The target is BamE from Rhizomicrobium, a component of the bacterial machinery that assembles outer membrane proteins. The sequence used may cover just one domain of it.

Target sequence: MAVQPPAPLPTPAPARPKRIVKEETKEPERLASVDPKSLIGLQPNAVERLLGSPTNVTRSTPSLVWTYAGQGCSFKVVFYPDIKTESFHALKFSASNGEDNSCIRNILTVKSNGPS

The binder is a nanobody (VHH) of 120 residues. Both chains are numbered sequentially, with no antibody numbering scheme.

Starting nanobody: QVQLQESGGGLVQAGGSLRLSCAASGSISIILFTGWYRQAPGKQRELLASINDDGGTYYADSVKDRFTISRDNAKNTVYLQINSLKPEDTAVYYCNSLILTTSPRLEKYWGQGTQVTVSS

Predicted structure:
Amino acid sequence: MAVQPPAPLPTPAPARPKRIVKEETKEPERLASVDPKSLIGLQPNAVERLLGSPTNVTRSTPSLVWTYAGQGCSFKVVFYPDIKTESFHALKFSASNGEDNSCIRNILTVKSNGPS
Amino acid sequence: QVQLQESGGGLVQAGGSLRLSCAASGSISIILFTGWYRQAPGKQRELLASINDDGGTYYADSVKDRFTISRDNAKNTVYLQINSLKPEDTAVYYCNSLILTTSPRLEKYWGQGTQVTVSS
């Protein structure tokens, strides 16, 4: 017997709801301001909530490296294991151009705008 | 999709042993951690042992010296050897694994559990 919520069923393609209420597509430019130092100590799911899915994941034992591709920079988050929590936590980060703050903003801008 | 399946449970006399298996299947790149848990009726689920992909292990004080966790990466399977079983070890045993999928996604997965019943 599973003691956890059941795994989500595969979702069929969402039916387009008929919009009876006039509702504009609202895409506020929510450029989240993420301080790179705030990543330290976070587990992967918390980092994913802040930065989104990584472009690439590399296992470099003992570490797990997430790479985010931006325009003109790449940003890496390096996780190390914690056996007691059965997960990883971020201990390092770096931008390829050495400009951590601007690189992380670039990544977030690319993700929030989405290619159209 | 990834699935975990526990096996190896059953009815055993006090003092006996069982070997539990947690087999992972699906689009798996690497299993990074696996923990074995148990839950008896009316009790909270408790962590018993865990193992990471480079061989580090942890054991709860209540089961160290009696339980041994191990893995076979080629089979995507983690084992829990449970020895010197006592009636209070009666529970449903679950595995939980942190898995990097081929997509890639890094997620935790639970198995459905295997019953262990220890008769006095």
């Amino acid at each position: 017997m599973a003691v956890q919520p059941p795994a989500p069923l595969p979702t069929p393609a969402p039916a387009r709801p008929k919009r009876i209420v006039k509702e504009e597509t609202k895409e506020p430019e929510r450029l989240a301001s993420v301080d790179p130092k705030s990543l330290i100590g976070l587990q992967p799911n918390a980092v994913e909530r802040l930065l989104g899915s990584p472009t690439n994941v590399t296992r470099s034992t003992p570490s797990l490296v997430w790479t985010y591709a931006g325009q003109g920079c790449s940003f890496k988050v390096v996780f190390y294991p914690d056996i007691k929590t059965e997960s990883f936590h971020a201990l390092k980060f770096s931008a390829s151009n050495g400009e951590d703050n601007s690189c992380i903003r670039n990544i977030l801008t690319v993700k929030s705008n989405g290619p159209s | 999709q990834v699935q975990l399946q526990e096996s190896g449970g059953g009815l055993v006399q006090a003092g006996g042993s069982l070997r539990l298996s947690c087999a992972a299947s699906g689009s798996i790149s690497i299993i990074l951690f696996t923990g074995w848990y148990r839950q008896a009726p009316g009790k909270q689920r408790e962590l018993l042992a865990s193992i990471n992909d480079d061989g580090g292990t942890y054991y709860a004080d209540s089961v160290k010296d009696r339980f041994t966790i191990s893995r076979d990466n080629a089979k995507n399977t983690v084992y829990l050897q449970i020895n010197s079983l006592k009636p209070e070890d009666t529970a449903v045993y679950y595995c939980n694994s942190l898995i990097l999928t081929t997509s890639p996604r890094l997620e935790k997965y639970w198995g459905q559990g295997t019953q262990v019943t220890v008769s006095s």

The site on BamE is built mostly from strands, which present the nonpolar Val57, Leu64, Trp66 and Phe88 along with the charged Arg59 and Glu86. A loop carrying Ile83, Lys84 and Thr85 and a helical stretch with Pro44 and Glu48 complete it. All structures and binding effects here come from computation, and none from measurement.

Each trial makes one edit to the nanobody and is compared with the baseline, the best design up to that point.

## Trial 1: P104N

P104N leaves the nanobody's predicted hold on the target about as it was. Pro104 in CDR3 rests against the target's Val57, and asparagine keeps that contact. Elsewhere, the binder's Ile30 picks up the target's Arg59, while the binder's Arg105 loses its salt bridge to the target's Glu48. The proline ring seems dispensable, though a gain and a loss may be cancelling. The starting design remains the baseline.

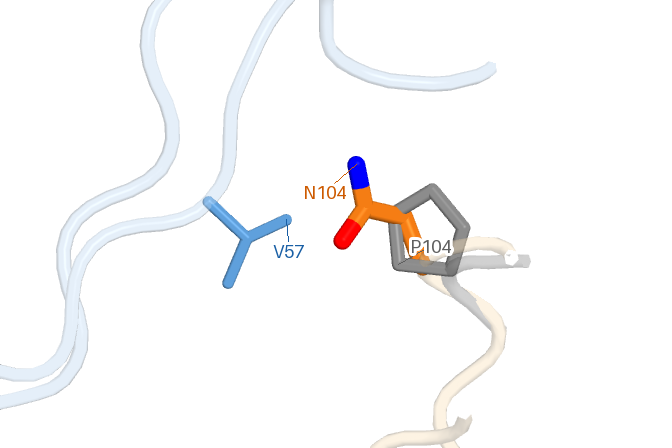
P104N beside the target's Val57, with the old side chain in gray, the new one in orange and target residues in blue. These views use one predicted model apiece and draw its polar contacts as dashes; some don't hold up in repeat predictions, and the text doesn't count them.

## Trial 2: K108N

Logged K108N. Predicted affinity for the target: much worsened. Lys108 in CDR3 only grazes the target's Thr85 and Glu86, yet with asparagine the complex cannot be modelled reliably. The shorter, neutral side chain may give up a useful attraction to the acidic Glu86, something the faint contacts alone would not suggest. Lysine stays.

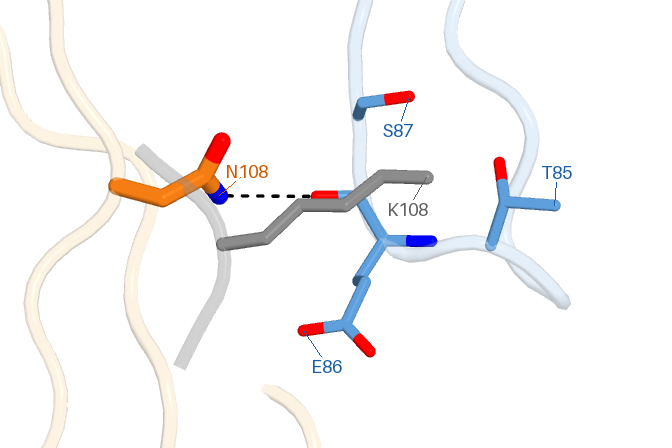
K108N with the target's Thr85, Glu86 and Ser87.

## Trial 3: S50V

The predicted effect of S50V on binding is positive. Ser50 in CDR2 lies against the target's Glu86, and valine keeps that contact while also reaching Ile83. The binder's Tyr58 now meets the target's Lys84, and the framework's Leu47 drops its contact with Glu86. Trading a hydroxyl for a compact, branched hydrocarbon probably gives Ile83 a better nonpolar partner. S50V enters the baseline.

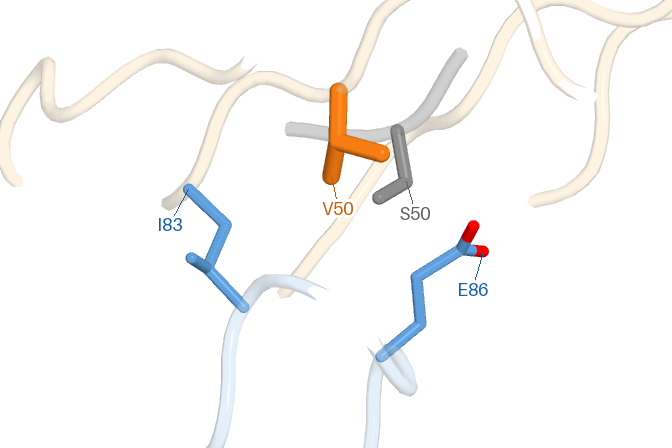
S50V with the target's Ile83 and Glu86.

## Trial 4: L32R

L32R leaves the predicted hold far looser than the baseline's. Leu32 in CDR1 sits against the target's Arg59 and Phe88, and the arginine variant has no dependable binding arrangement. Leucine suits both an aromatic ring and the hydrocarbon stem of an arginine. The edit likely disrupts that packing and brings like charges together. Leucine is kept.

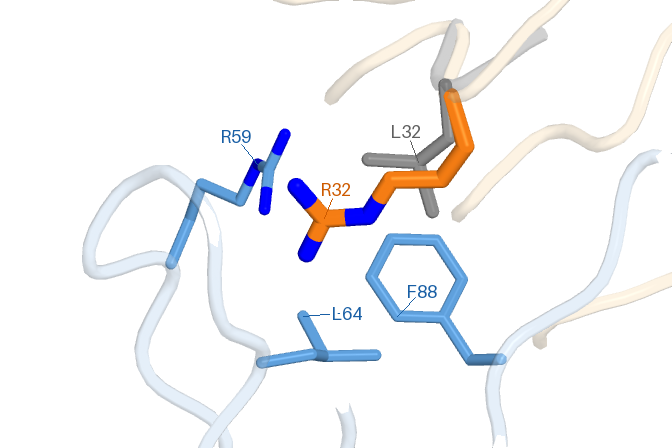
L32R laid onto the earlier design's pose, with the target's Arg59, Leu64 and Phe88.

## Trial 5: F33P

Logged F33P. Expected affinity: sharply worsened. Phe33 in CDR1 lies at the heart of the interface, touching the target's Pro81, Asp82, Ile83, Glu86, Ser87 and Phe88. With proline, the nanobody's placement becomes uncertain. Proline cannot cover the surface that a phenyl ring does, and it also restricts the backbone and removes an amide hydrogen, so lost packing and a distorted loop are both plausible causes. The edit is dropped.

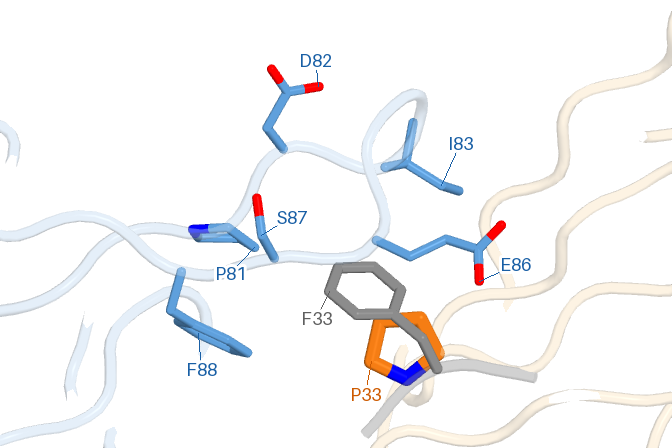
F33P overlaid on the earlier design's pose, with the target's Pro81, Asp82, Ile83, Glu86, Ser87 and Phe88.

## Trial 6: D53T

The computed effect of D53T on binding is strongly negative. Asp53 in CDR2 forms a salt bridge with the target's Arg59, and the threonine variant yields no trustworthy model of the complex. Threonine can hydrogen bond but has no charge to pair with arginine, which is the likely problem. Aspartate stays.

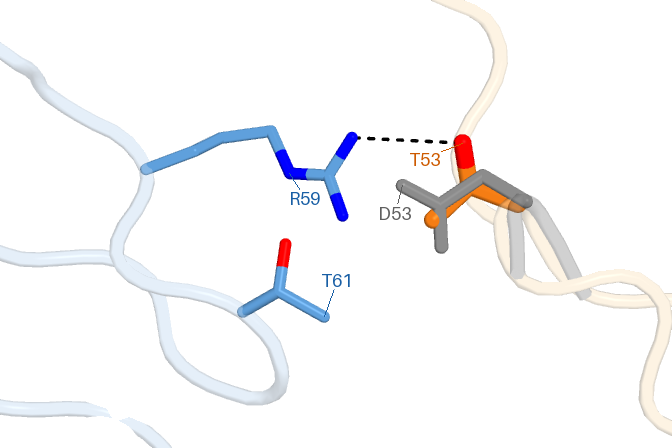
D53T with the target's Arg59 and Thr61.

## Trial 7: N96Y

N96Y greatly loosens the predicted hold on the target. Asn96, at the base of CDR3, only brushes the target's Glu86, and with tyrosine no convincing complex emerges. So little contact is at stake that its loss hardly explains the result. The large ring may instead crowd Glu86, which takes a hydrogen bond from the framework's Tyr37. The baseline is unchanged.

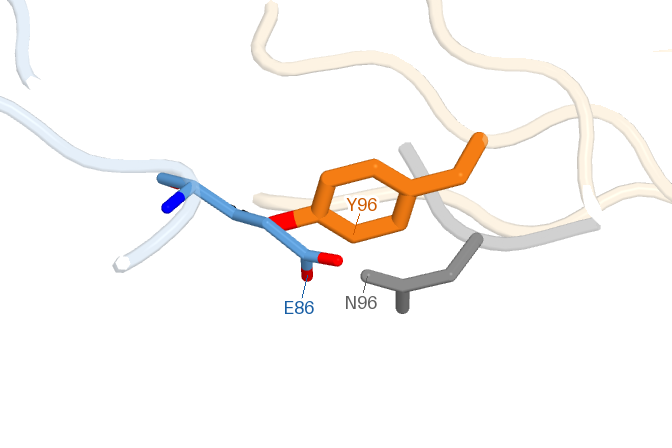
N96Y with the target's Glu86.

## Trial 8: Y58V

Logged Y58V. Predicted affinity: roughly maintained. Tyr58 in CDR2 lies against the target's Ile83 and Lys84, and the much smaller valine still reaches both. The binder's Phe33 loses touch with the target's Asp82. Nonpolar contact with the loop appears sufficient here, without an aromatic ring or a hydroxyl. With no clear gain, the baseline keeps tyrosine.

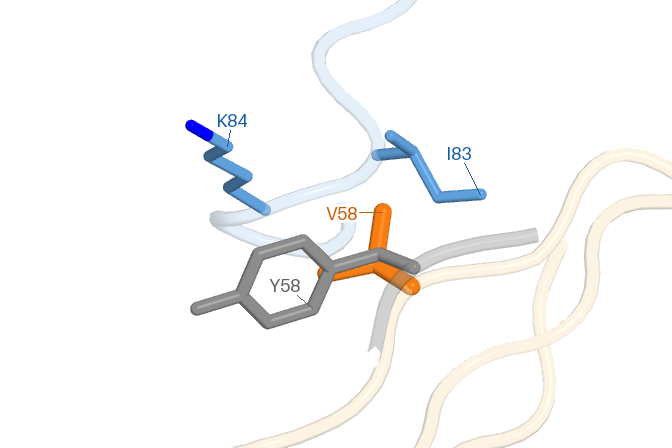
Y58V with the target's Ile83 and Lys84.

## Trial 9: D53H

The effect of D53H on modelled binding is heavily negative. Histidine replaces the aspartate that pairs with the target's Arg59, and the nanobody no longer settles into a credible position. Histidine is bulkier and usually neutral or positive. As with threonine, the missing negative charge is a likely cause. The edit is not carried forward.

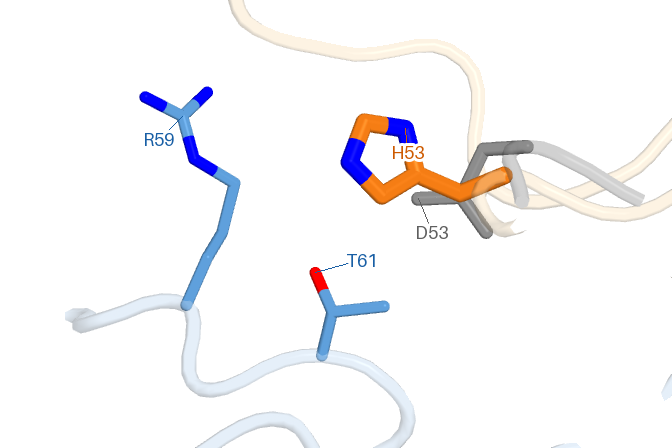
D53H with the target's Arg59 and Thr61.

## Trial 10: V50L

V50L leaves the predicted hold much looser than the baseline's. Leucine touches the target's Ile83 and Glu86 just as valine does, but the nanobody shifts on the site. The binder's Leu98 gains contact with the target's Ser87, and its Lys108 hydrogen bonds to the backbone of the target's Thr85. Meanwhile the binder's Phe33, Asn52 and Tyr58 lose the target's Asp82, Ile83 and Lys84, respectively. The longer side chain seems to pry this part of the nanobody away from the target's loop. Valine stays.

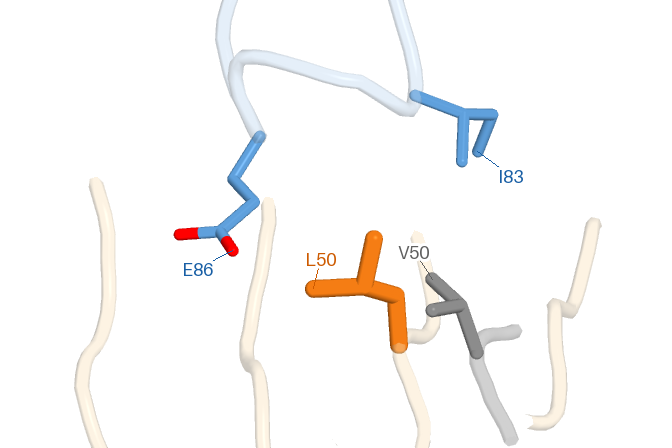
V50L with the target's Ile83 and Glu86.

## Trial 11: D53N

Logged D53N. Computed affinity: much worsened. Asparagine nearly matches aspartate in size and shape, yet without the salt bridge to the target's Arg59 the binding mode is again unresolved. This is the cleanest comparison at the position. Together with threonine and histidine, it suggests that the charge itself matters and that a polar side chain is not enough. Asp53 remains in the baseline.

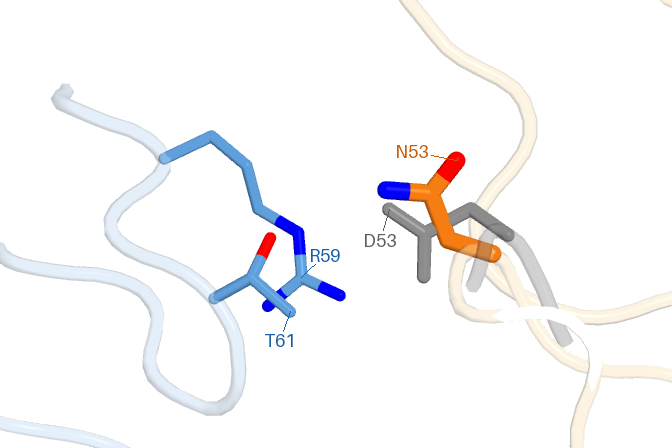
D53N laid onto the earlier design's pose, with the target's Arg59 and Thr61.

## Trial 12: V50M

The predicted effect of V50M on binding is strongly negative. Valine fits against the target's Ile83 and Glu86, whereas methionine gives no reliable structure for the pair. Methionine is nonpolar and flexible but, like leucine, extends farther than valine. Both results point to a space too shallow for a long side chain. The edit is set aside.

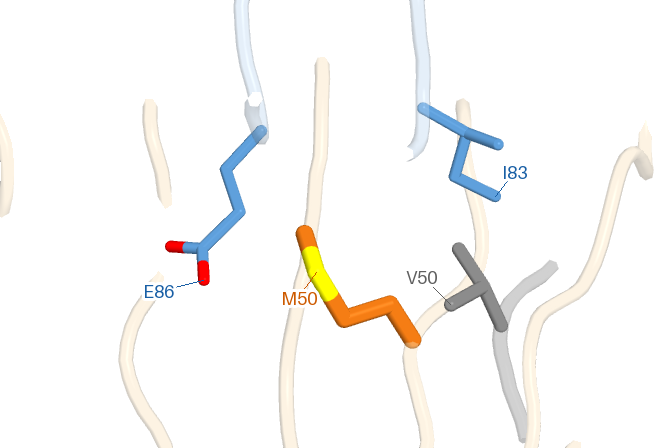
V50M with the target's Ile83 and Glu86.

## Trial 13: T57V

T57V leaves the expected hold on the target essentially as it was. The binder's Thr57 in CDR2 has only glancing contact with the target's Ile83, and so does valine. Swapping a hydroxyl for a methyl preserves the shape, and probably adds little because the side chain is hardly engaged. The baseline keeps threonine.

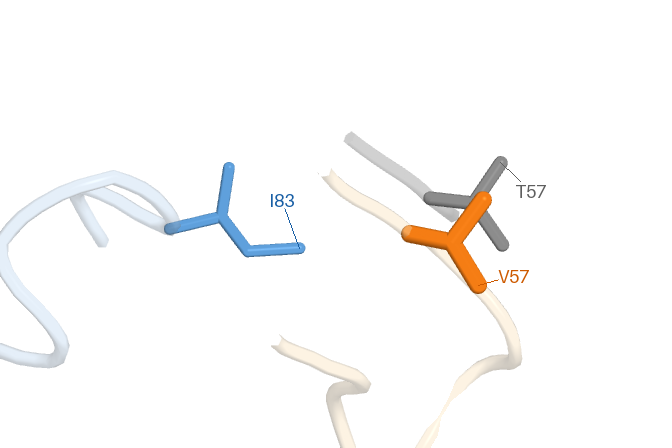
T57V with the target's Ile83.

## Trial 14: V50A

Logged V50A. Predicted affinity: worsened. Alanine still touches the target's Ile83 but loses valine's contact with Glu86. It appears to underfill the space, which costs less than the apparent overfilling by leucine or methionine. Valine is retained as the best balance of size and nonpolar character tried here.

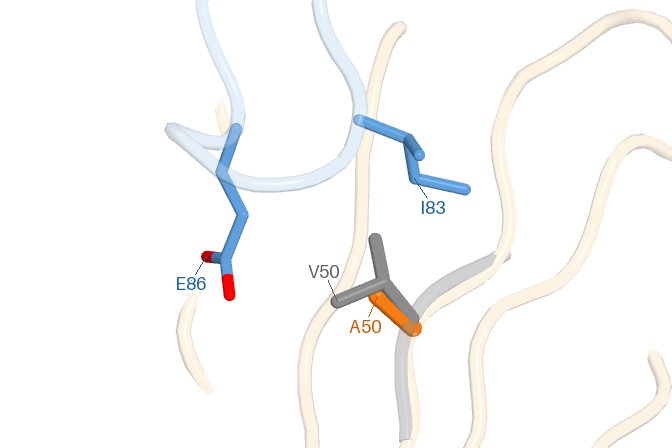
V50A with the target's Ile83 and Glu86, the old binder laid onto the new pose.

## Trial 15: Y58L

The computed effect of Y58L on binding is positive. Leucine contacts the same target residues as tyrosine, Ile83 and Lys84, while the binder's Asn52 loses its contact with Ile83. The contacts alone do not explain the gain. Since valine only matched tyrosine, leucine's intermediate size may fit more closely against Ile83 and the hydrocarbon stem of Lys84. Y58L joins S50V in the baseline.

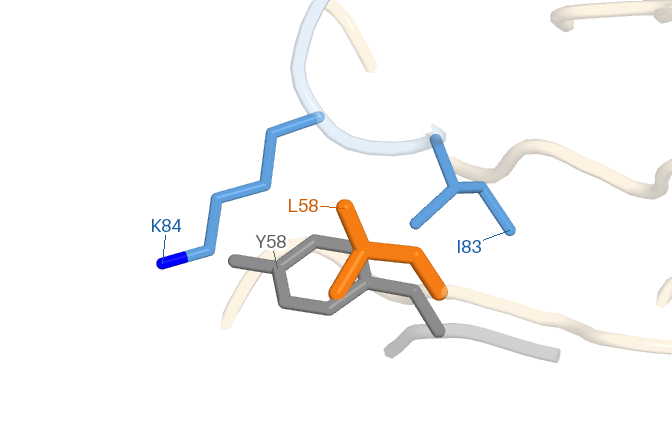
Y58L with the target's Ile83 and Lys84.

## Trial 16: L100W

L100W leaves the modelled hold far looser than the baseline's. Leu100 in CDR3 rests on the target's Val57. Tryptophan keeps that contact, but the binder's Pro104 loses its own contact with Val57. The bulky indole may displace the neighbouring part of CDR3, so its extra nonpolar surface brings no benefit. Leucine stays.

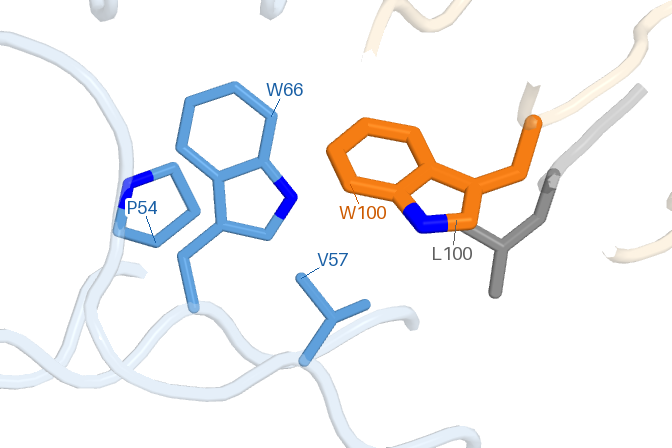
L100W with the target's Pro54, Val57 and Trp66.

## Trial 17: K108R

Logged K108R. Predicted affinity: improved. In the current baseline, the binder's Lys108 hydrogen bonds to the backbone of the target's Glu86, and arginine makes the same bond. With the contact unchanged, the reason is uncertain, though arginine's broad guanidinium group may offer better bonding geometry. The earlier loss with asparagine also fits a preference for a long, positive side chain. K108R is carried forward.

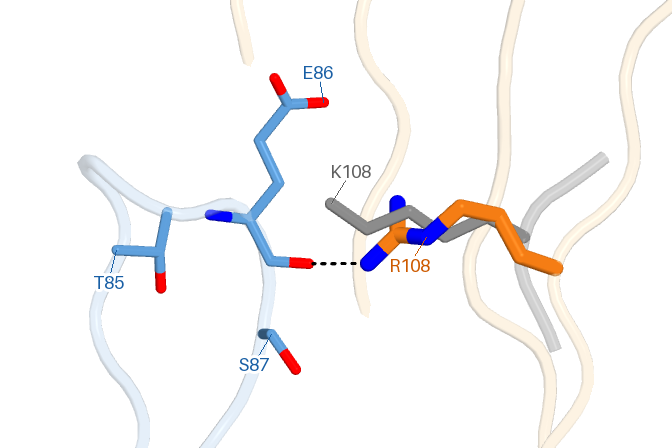
K108R with the target's Thr85, Glu86 and Ser87.

## The resulting design

The best design overall is S50V+Y58L+K108R. It is predicted to bind far better than the starting nanobody, and its interface is modelled with confidence. All three edits sit against the target's stretch from Ile83 to Glu86.

Final nanobody: QVQLQESGGGLVQAGGSLRLSCAASGSISIILFTGWYRQAPGKQRELLAVINDDGGTLYADSVKDRFTISRDNAKNTVYLQINSLKPEDTAVYYCNSLILTTSPRLERYWGQGTQVTVSS

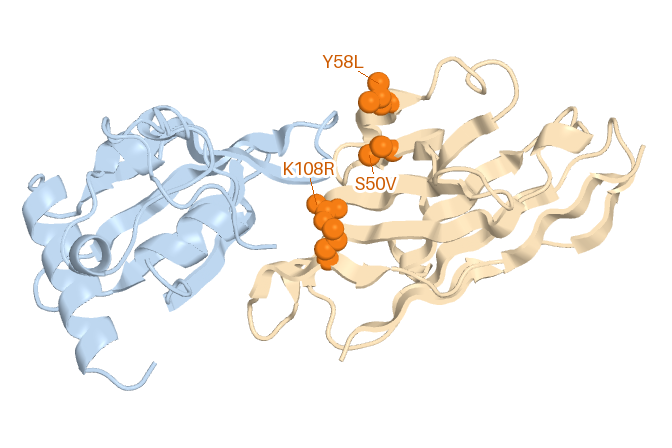
The whole final complex, with the target in pale blue, the binder in pale orange and the side chains that differ from the start as orange spheres.

## What this target wants from a binder

The predictions favor a nonpolar centre, with the binder's Phe33 spread across the target's Pro81 to Ile83 and Glu86 to Phe88, and its Leu32 against the target's Arg59 and Phe88. They also favor a negative charge facing Arg59, supplied by the binder's Asp53.

Around the target's Ile83 loop, they favor closely sized aliphatic side chains: valine at binder position 50 and leucine at 58. Near the target's Glu86, they favor a small residue such as asparagine at 96 and a long, positive one at 108, preferably arginine. Over the target's Val57, leucine at 100 is preferred to tryptophan. Binder positions 57 and 104 tolerate the one substitution tried at each.

Other binder residues contribute contacts but are untested: Tyr37 hydrogen bonds to the target's Glu86, Asp54 meets Thr61, Leu98 covers Ser87 and Phe88, Arg105 engages Glu48 and Ser53, and Leu106 rests on Pro44 and Leu64.

The changes to avoid, by these predictions, are loss of charge at binder positions 53 or 108, arginine at 32, proline at 33, shrinking 50 to alanine, and added bulk at 50, 96 or 100.